Side-chain chemistry at the interface between an antibody Fv and an AsnC family regulator

A surface that mixes positive, negative and nonpolar side chains poses an awkward problem for a binder. Covering the nonpolar groups displaces water favorably, but covering a neighboring charge is costly unless a suitable partner is supplied. The site studied here, a largely helical patch on an AsnC family transcriptional regulator from the Rhizobium/Agrobacterium group, presented such a mixture.

The target sequence was: MEFTVYGHEIGCGPDVGMHFCMTLENTKVAVREYREALWSLNPGGEPLGTLGVYEITARLPNITTMIDLLNSPDSIFMSCLISKKLVAADIDVS

The starting binder was an antibody Fv with these heavy and light variable domains: VH: EVQLQQSGPELVKPGASVKMSCKASGYNARIDVSNWVKQSHGKSLEWIGRIIIRIGKTFYNQKFKGKATLTVDKSSRTAHMELRSLTSADSALYFCVRYMFIDFLKKEYWGQGTTVTVSS VL: DILLTQSPAILSVSPGERVSFSCRASQSISDYLHWYQQRTNGSPRLVIKYVFALASGIPSRFSGSGSGTDFTLSINSVESEDIADYYCQQSRQRTYTFGGGTKLEIK

Folding the sequences together gives this model.
Amino acid sequence: MEFTVYGHEIGCGPDVGMHFCMTLENTKVAVREYREALWSLNPGGEPLGTLGVYEITARLPNITTMIDLLNSPDSIFMSCLISKKLVAADIDVS
Amino acid sequence: EVQLQQSGPELVKPGASVKMSCKASGYNARIDVSNWVKQSHGKSLEWIGRIIIRIGKTFYNQKFKGKATLTVDKSSRTAHMELRSLTSADSALYFCVRYMFIDFLKKEYWGQGTTVTVSS
Amino acid sequence: DILLTQSPAILSVSPGERVSFSCRASQSISDYLHWYQQRTNGSPRLVIKYVFALASGIPSRFSGSGSGTDFTLSINSVESEDIADYYCQQSRQRTYTFGGGTKLEIK
Repeated sequence: MEFTVYGHEIGCGPDVGMHFCMTLENTKVAVREYREALWSLNPGGEPLGTLGVYEITARLPNITTMIDLLNSPDSIFMSCLISKKLVAADIDVS
Repeated sequence: EVQLQQSGPELVKPGASVKMSCKASGYNARIDVSNWVKQSHGKSLEWIGRIIIRIGKTFYNQKFKGKATLTVDKSSRTAHMELRSLTSADSALYFCVRYMFIDFLKKEYWGQGTTVTVSS
Repeated sequence: DILLTQSPAILSVSPGERVSFSCRASQSISDYLHWYQQRTNGSPRLVIKYVFALASGIPSRFSGSGSGTDFTLSINSVESEDIADYYCQQSRQRTYTFGGGTKLEIK
């Protein structure tokens, strides 16, 4: 079966990690709160720039996929991934 | 669970100063930002400013520069606000609002408010 | 500063009715609009953040809509515990501003 989640980038550049939420609305809120948190740690630091918000559709992992994840905690479930689509962008407006 | 305790009511004379406190207890967040909000008798809400608890950096609403001074005692996680040159216009309920970030997720906590009454 | 105008000043409805609170900004604030509830003798409590997102612990009968300059808070079936003052607040600028509030009464 398929499922959809939403993720926002946590930095700029290739191989950037993501933070995920169940809805687009919550993900848009999460990226803004993430920026506020970073600013509060280091006011006046370099801004992160534009952070992408993605819709991610995937298959539910089967046992084999779960075993692969448990054996390689750093791996992502790429074999379950169906699509990753940019659906919004967050711009620093503070 | 996070608990905010603001200092008790103040009855003061015009021209005096008052300093109120806002102490957070319970779960400790690495990122903790204290905001202050004035609620006037007519129910209007005005944001005064904020202070980052860990580093003491402040940001003020221009309207309150010269009236309000925000400070922090980092060890006790207690934020303070001093109001100076008090007039009857300063009589209000003053809320402390803490923004605490846990794993970069924002939690917002409101104190019970400190009543300031300026009387001749 | 961004002015937030709330209307009407008072809403009076029967239990179970739908109500809507209006907030208008003097300039576009995109979706940087939040709603607070304040019961008598209580502190303000966040209800909706960023126009649409329910704050933690807020019942699903609350919802928000709008963008730019016109925003609405709705309660689809009012309960007695919803008697309160409701304020909008913008965070588009560093100096936050609040609307003047709308009082909800139950007939």

Binder residues carry the prefix H: for the heavy chain or L: for the light chain, and unprefixed residues belong to the target. Numbering is sequential along each chain and follows no antibody scheme. All structures and binding changes came from a computational model that assessed predicted interfaces, and none was measured.

The helical part of the site ran from the charged K28, R32, E33 and E36 to the nonpolar A37, W39 and L41, with P43 and the segment from D90 to S94 alongside. In the starting model, the light chain lay mainly against V29 and R32, CDR-H3 against the middle of the helix, and CDR-H2 against W39, S40 and P43. In each round, a script applied edits to the baseline, meaning the best design found up to that point.

The first round combined L:D31L and L:Y32T in CDR-L1, and the pair appeared to hurt predicted binding severely. L:D31 had formed a salt bridge with R32, while L:Y32 had hydrogen-bonded to that arginine and packed against both it and V93. The variant could not be placed reliably on the target. Leucine cannot pair with a charge, and threonine has neither the reach nor the flat face of tyrosine, so R32 probably lost much of its support. The cost could not be divided between the edits, and neither was kept.

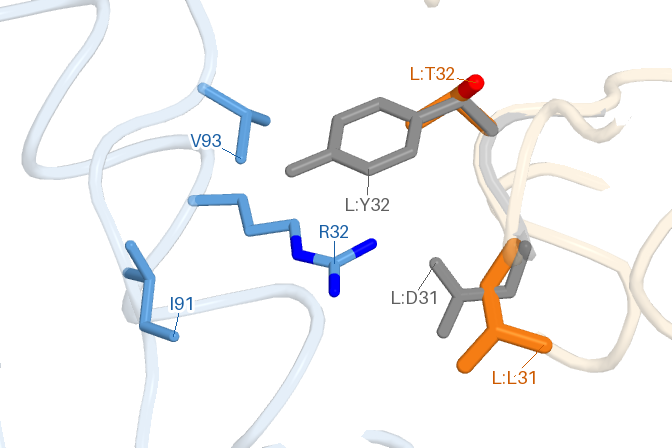
L:D31L and L:Y32T are laid onto the earlier pose near R32, I91 and V93, with old side chains in gray, new ones in orange and target residues in blue. Dashes in these pictures mark polar contacts in a single prediction; some don't hold up in repeat predictions, and the text doesn't count them.

The second round paired H:Y99D in CDR-H3 with L:Y32L, which for this binder was predicted to hinder binding greatly. No dependable pose emerged. H:Y99 had only grazed E36, but an aspartate there could have brought like charges together. Leucine at L:32 preserved nonpolar bulk while giving up the ring and hydroxyl that had been available to R32. Either change might have been responsible, and the baseline stood.

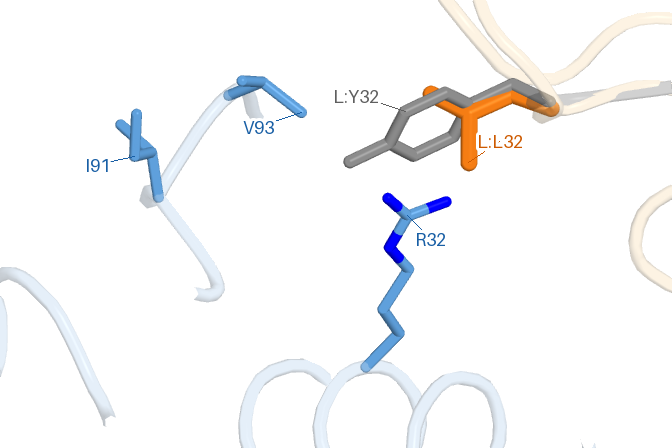
L:Y32L is superimposed on the earlier pose, with target residues R32, I91 and V93.

In the third round, H:K106R in CDR-H3 sharply weakened modelled binding. The lysine had packed against E33 and E36, formed a salt bridge with E36 and made a backbone hydrogen bond to E33. With arginine, the complex had no well-defined arrangement. Since the positive charge was conserved, the likely difficulty was shape: a broad, planar guanidinium group may not fit where a compact amine did. The lysine was retained.

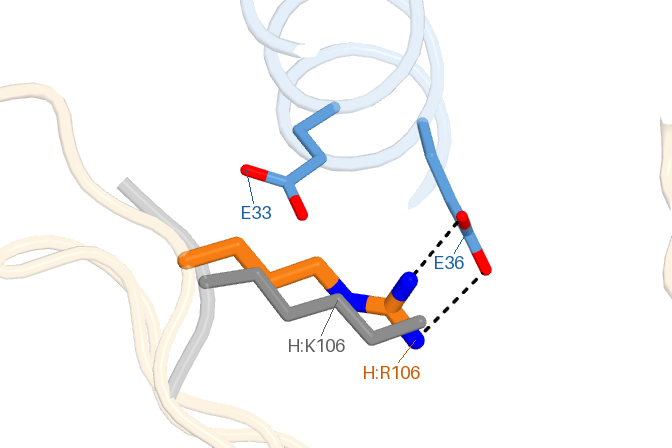
H:K106R is shown beside target residues E33 and E36.

With the fourth round's edits, H:R50L in CDR-H2 and L:A53S in CDR-L2, the design was predicted to rank far below the baseline as a binder. H:R50 had rested against W39, and L:A53 had made only marginal contact with N26 and V29. The model found no convincing pose for the variant. Arginine can lie flat against an indole ring in a way that branched leucine cannot, which suggested one explanation, although a cost from the added serine hydroxyl could not be excluded. Both edits were dropped.

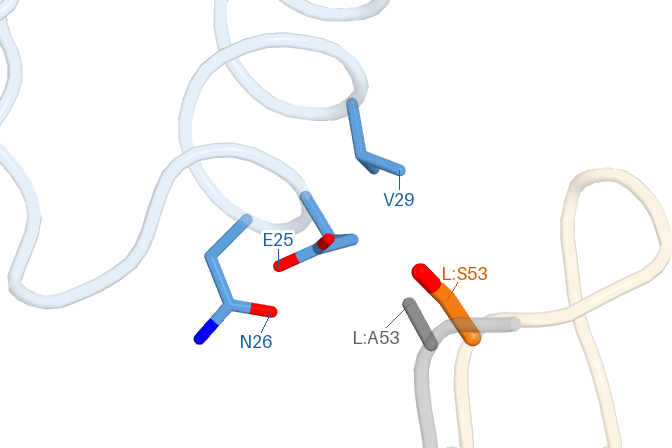
L:A53S is shown with target residues E25, N26 and V29.

The fifth round joined H:R54A in CDR-H2 to H:K106R and produced much weaker computed binding. H:R54 had no stable contact with the target in this baseline, whereas H:K106 held E33 and E36. Once again the pose was unresolved. The edit at H:106 had been enough to cause this alone, so the round revealed little about H:54, and the starting design remained in place.

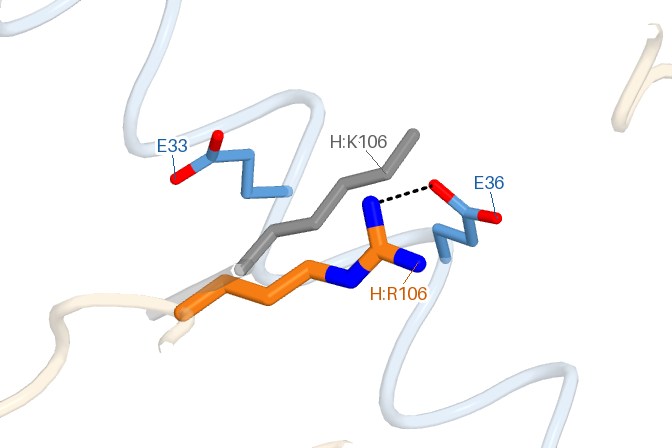
H:K106R is drawn with E33 and E36 of the target.

The sixth round introduced L:S30D in CDR-L1 and L:F52Y in CDR-L2, which together seemed to help binding in the model. Neither serine nor aspartate at L:30 engaged the target consistently, and the packing of L:F52 against E25 dwindled to a glancing contact with tyrosine. These contacts did not explain the gain. An extra negative charge on the loop facing R32 may have been favorable at a distance, but neither edit was tested alone. Both entered the baseline.

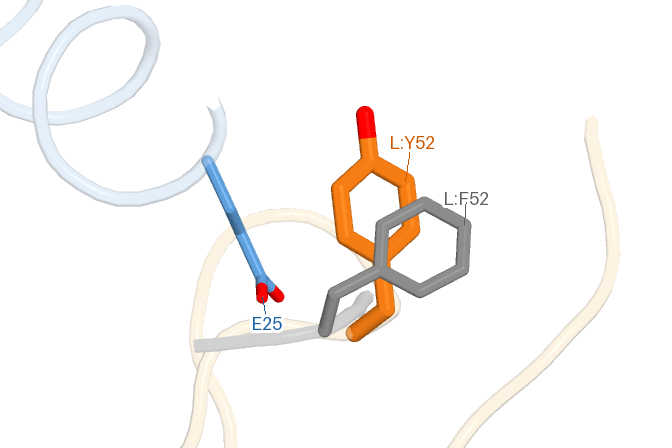
L:F52Y is shown next to target residue E25.

In the seventh round, H:K107P in CDR-H3 was expected to hinder binding. Neither residue made lasting contact with the target, yet nearby H:F104 left A37 and packed instead against H8, I10 and H19 of the target. L:R92 also lost its packing on V93. Proline restricts the backbone and removes an amide hydrogen, so it plausibly reshaped the loop and drew the phenylalanine away from its place on the helix. The edit was discarded.

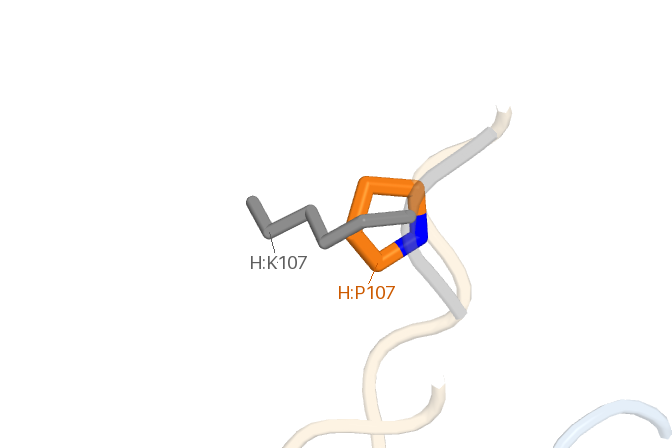
H:K107P is shown with no target residue close enough to be drawn.

The eighth round tested H:R54A alone, and it weakened predicted binding. In the current baseline, unlike the starting model, H:R54 formed a hydrogen bond to the backbone of L41. Alanine lost that bond, and H:R50 also ceased to pack on W39. Backbone carbonyls near the end of a helix often lack partners, and a long donor side chain can reach them. The arginine may thereby have steadied CDR-H2 as a whole, and it stayed.

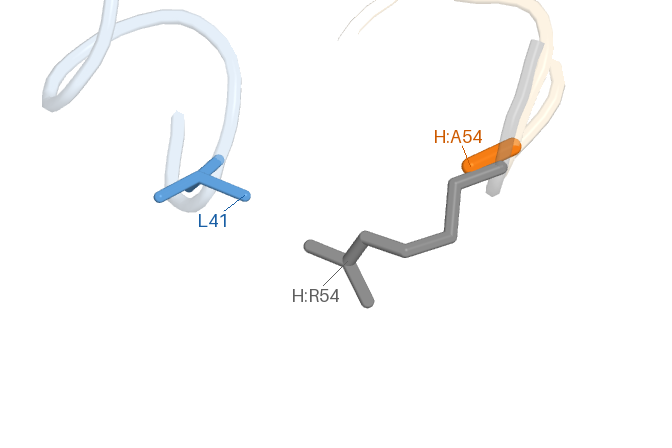
H:R54A is shown with target residue L41.

With L:D31E in the ninth round, the design ranked above the baseline as a predicted binder. The aspartate had formed a salt bridge with R32 alone, whereas glutamate paired with both K28 and R32. Its additional methylene group apparently let the carboxylate serve basic residues one helical turn apart. In CDR-L3, L:R94 gained a salt bridge with D92 and packing on V93, while L:R92 lost its packing on V93, so some of the benefit may have been indirect. The edit was carried forward.

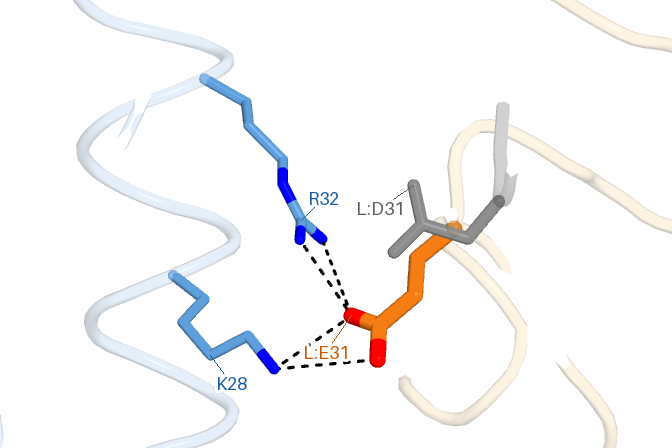
L:D31E is shown with target residues K28 and R32.

The tenth round made the edit L:Y50V in CDR-L2, which produced far weaker modelled binding. The tyrosine had packed against V29 and R32, and with valine no trustworthy pose was obtained. An aromatic ring can cover a small nonpolar residue and the flank of an arginine together, whereas valine was probably too short to span them. The baseline kept its tyrosine.

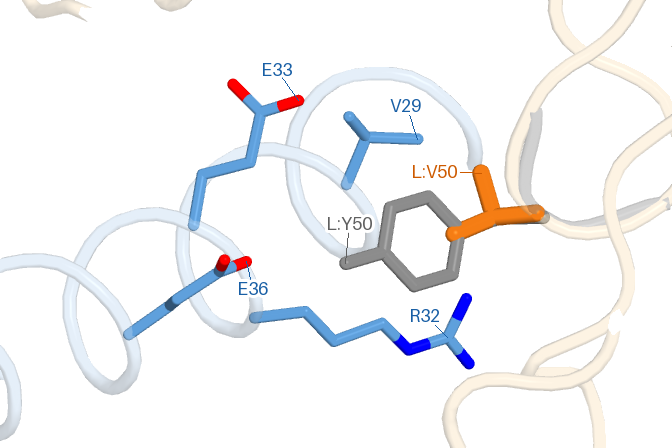
L:Y50V is laid onto the earlier pose, with target residues V29, R32, E33 and E36.

The eleventh round's edit, L:E31I, appeared to hurt predicted binding badly. It removed the carboxylate that had paired with K28 and R32, and the variant had no reliable placement. Isoleucine presumably left those charges uncompensated beside a nonpolar group. This single edit agreed with the first round, in which leucine had occupied the position, and supported a need for negative charge at L:31. Glutamate was retained.

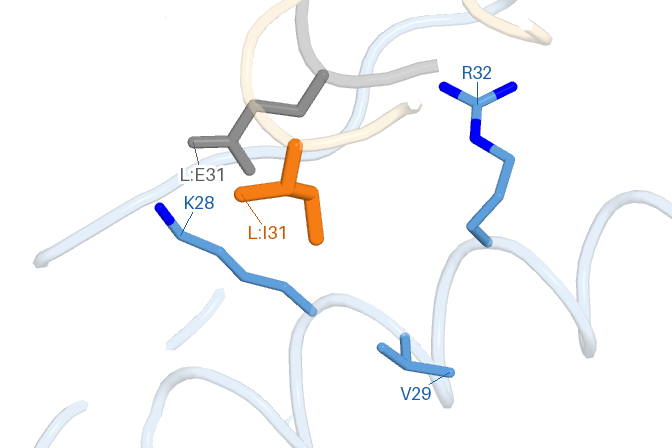
L:E31I is shown among target residues K28, V29 and R32.

The twelfth round combined H:R50F with H:F104M, a pair computed to hinder binding. Phenylalanine at H:50 still packed on W39. Methionine at H:104 kept the contact with Y34 but lost that with A37, perhaps because a flexible chain covered the helix less fully than a ring. Elsewhere, H:F59 lost P43, and L:R94 lost its salt bridge with D92 and its packing on V93. The decline could not be assigned to either edit, and both were set aside.

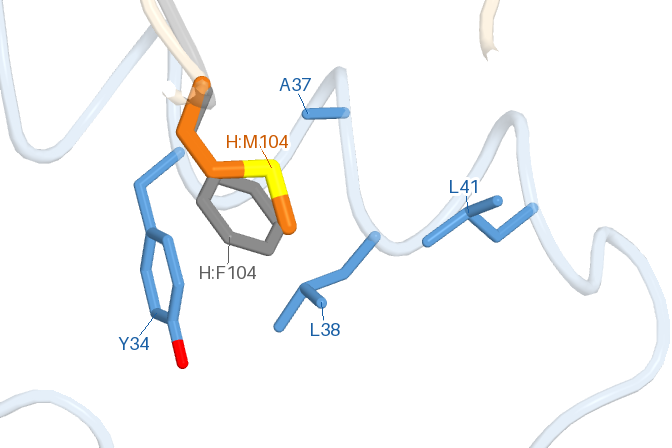
H:F104M is shown against target residues Y34, A37, L38 and L41.

In the thirteenth round, H:I52N in CDR-H2 and L:R94Y in CDR-L3 together weakened predicted binding. Asparagine exchanged the isoleucine's packing on S40 and P43 for a hydrogen bond to the S40 backbone. Tyrosine still packed on W39 and V93 and added S94, but lacked the arginine's salt bridge with D92 and hydrogen bond to the V93 backbone. Around them, H:I55 moved from P43 to L41, H:F59 lost P43, and H:R54 lost its bond to L41. A new salt bridge from H:R50 to E36 and packing of H:Y99 on E36 evidently did not compensate. Uncovering P43 was a plausible cost, though the edits were not separated, and neither was adopted.

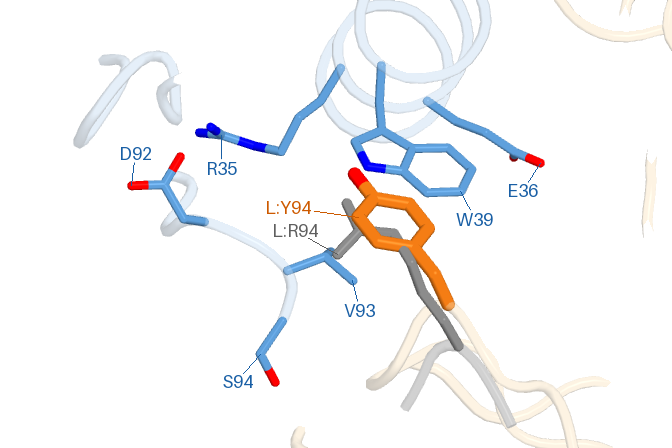
L:R94Y is shown with target residues R35, E36, W39, D92, V93 and S94.

With L:R92Y in CDR-L3, the fourteenth round's design was predicted to rank about level with the baseline. A hydrogen bond between the backbones of L:R92 and S94 gave way to tyrosine packing on V93, while L:R94 lost its salt bridge with D92 and its own packing on V93. The new contact may have offset these losses, or they may have mattered little. In either case, the D92 salt bridge seemed dispensable here. The baseline was unchanged.

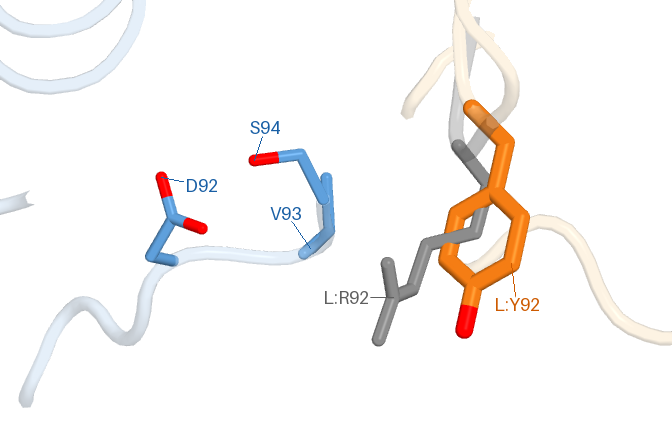
L:R92Y is shown beside target residues D92, V93 and S94.

The fifteenth round placed H:R50I and H:F59I in CDR-H2 and produced weaker computed binding. Both isoleucines still packed on W39, but H:59 no longer reached P43, and L:R94 again lost its salt bridge with D92. The shorter, branched side chains probably covered this region less completely. Every replacement of H:R50 had accompanied a decline, but always alongside another edit, so its own contribution remained uncertain. The edits were not kept.

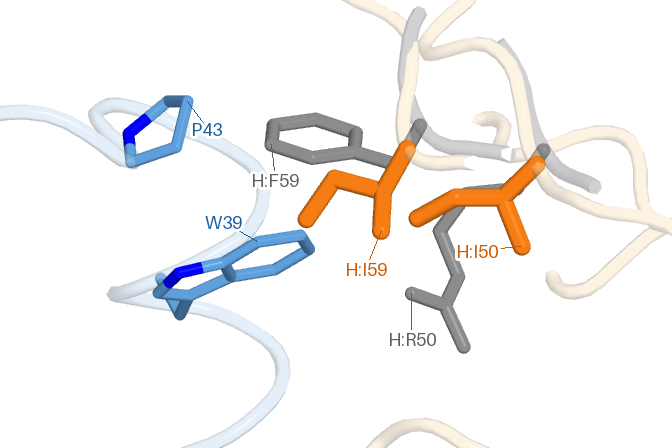
H:R50I and H:F59I are shown with target residues W39 and P43.

The best design overall was therefore that of the ninth round, carrying L:S30D, L:D31E and L:F52Y. Its predicted binding was far better than that of the starting Fv, although confidence in the modelled interface was only moderate.

Its sequence was: VH: EVQLQQSGPELVKPGASVKMSCKASGYNARIDVSNWVKQSHGKSLEWIGRIIIRIGKTFYNQKFKGKATLTVDKSSRTAHMELRSLTSADSALYFCVRYMFIDFLKKEYWGQGTTVTVSS VL: DILLTQSPAILSVSPGERVSFSCRASQSIDEYLHWYQQRTNGSPRLVIKYVYALASGIPSRFSGSGSGTDFTLSINSVESEDIADYYCQQSRQRTYTFGGGTKLEIK

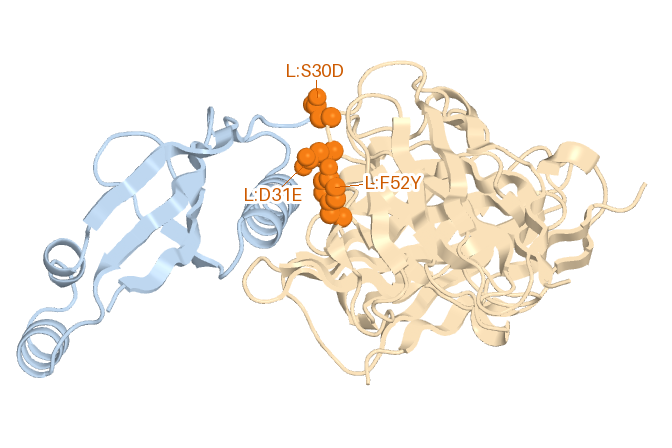
The whole final complex is shown with the target in pale blue, the binder in pale orange and the side chains that differ from the start as orange spheres.

Taken together, the predictions favored charged partners of the appropriate shape, flanked by broad packing surfaces. The clearest preferences came from single edits: an acid at L:31, preferably glutamate, for K28 and R32; lysine at H:106 for E33 and E36; tyrosine at L:50 over V29 and R32; and arginine at H:54 for the L41 backbone. Paired edits suggested, less firmly, keeping aromatic rings at L:32 beside R32, at H:104 against Y34 and A37, and at H:59 across W39 and P43. The same qualified support applied to isoleucine at H:52 by P43, arginine at H:50 and L:94 around W39, and the combination of L:D30 with L:Y52. Position L:92 accepted either arginine or tyrosine. The predictions disfavored a nonpolar residue opposite the target's basic pair, smaller side chains in place of the interface aromatics, proline at H:107, and arginine at H:106, where conserving the charge was not enough.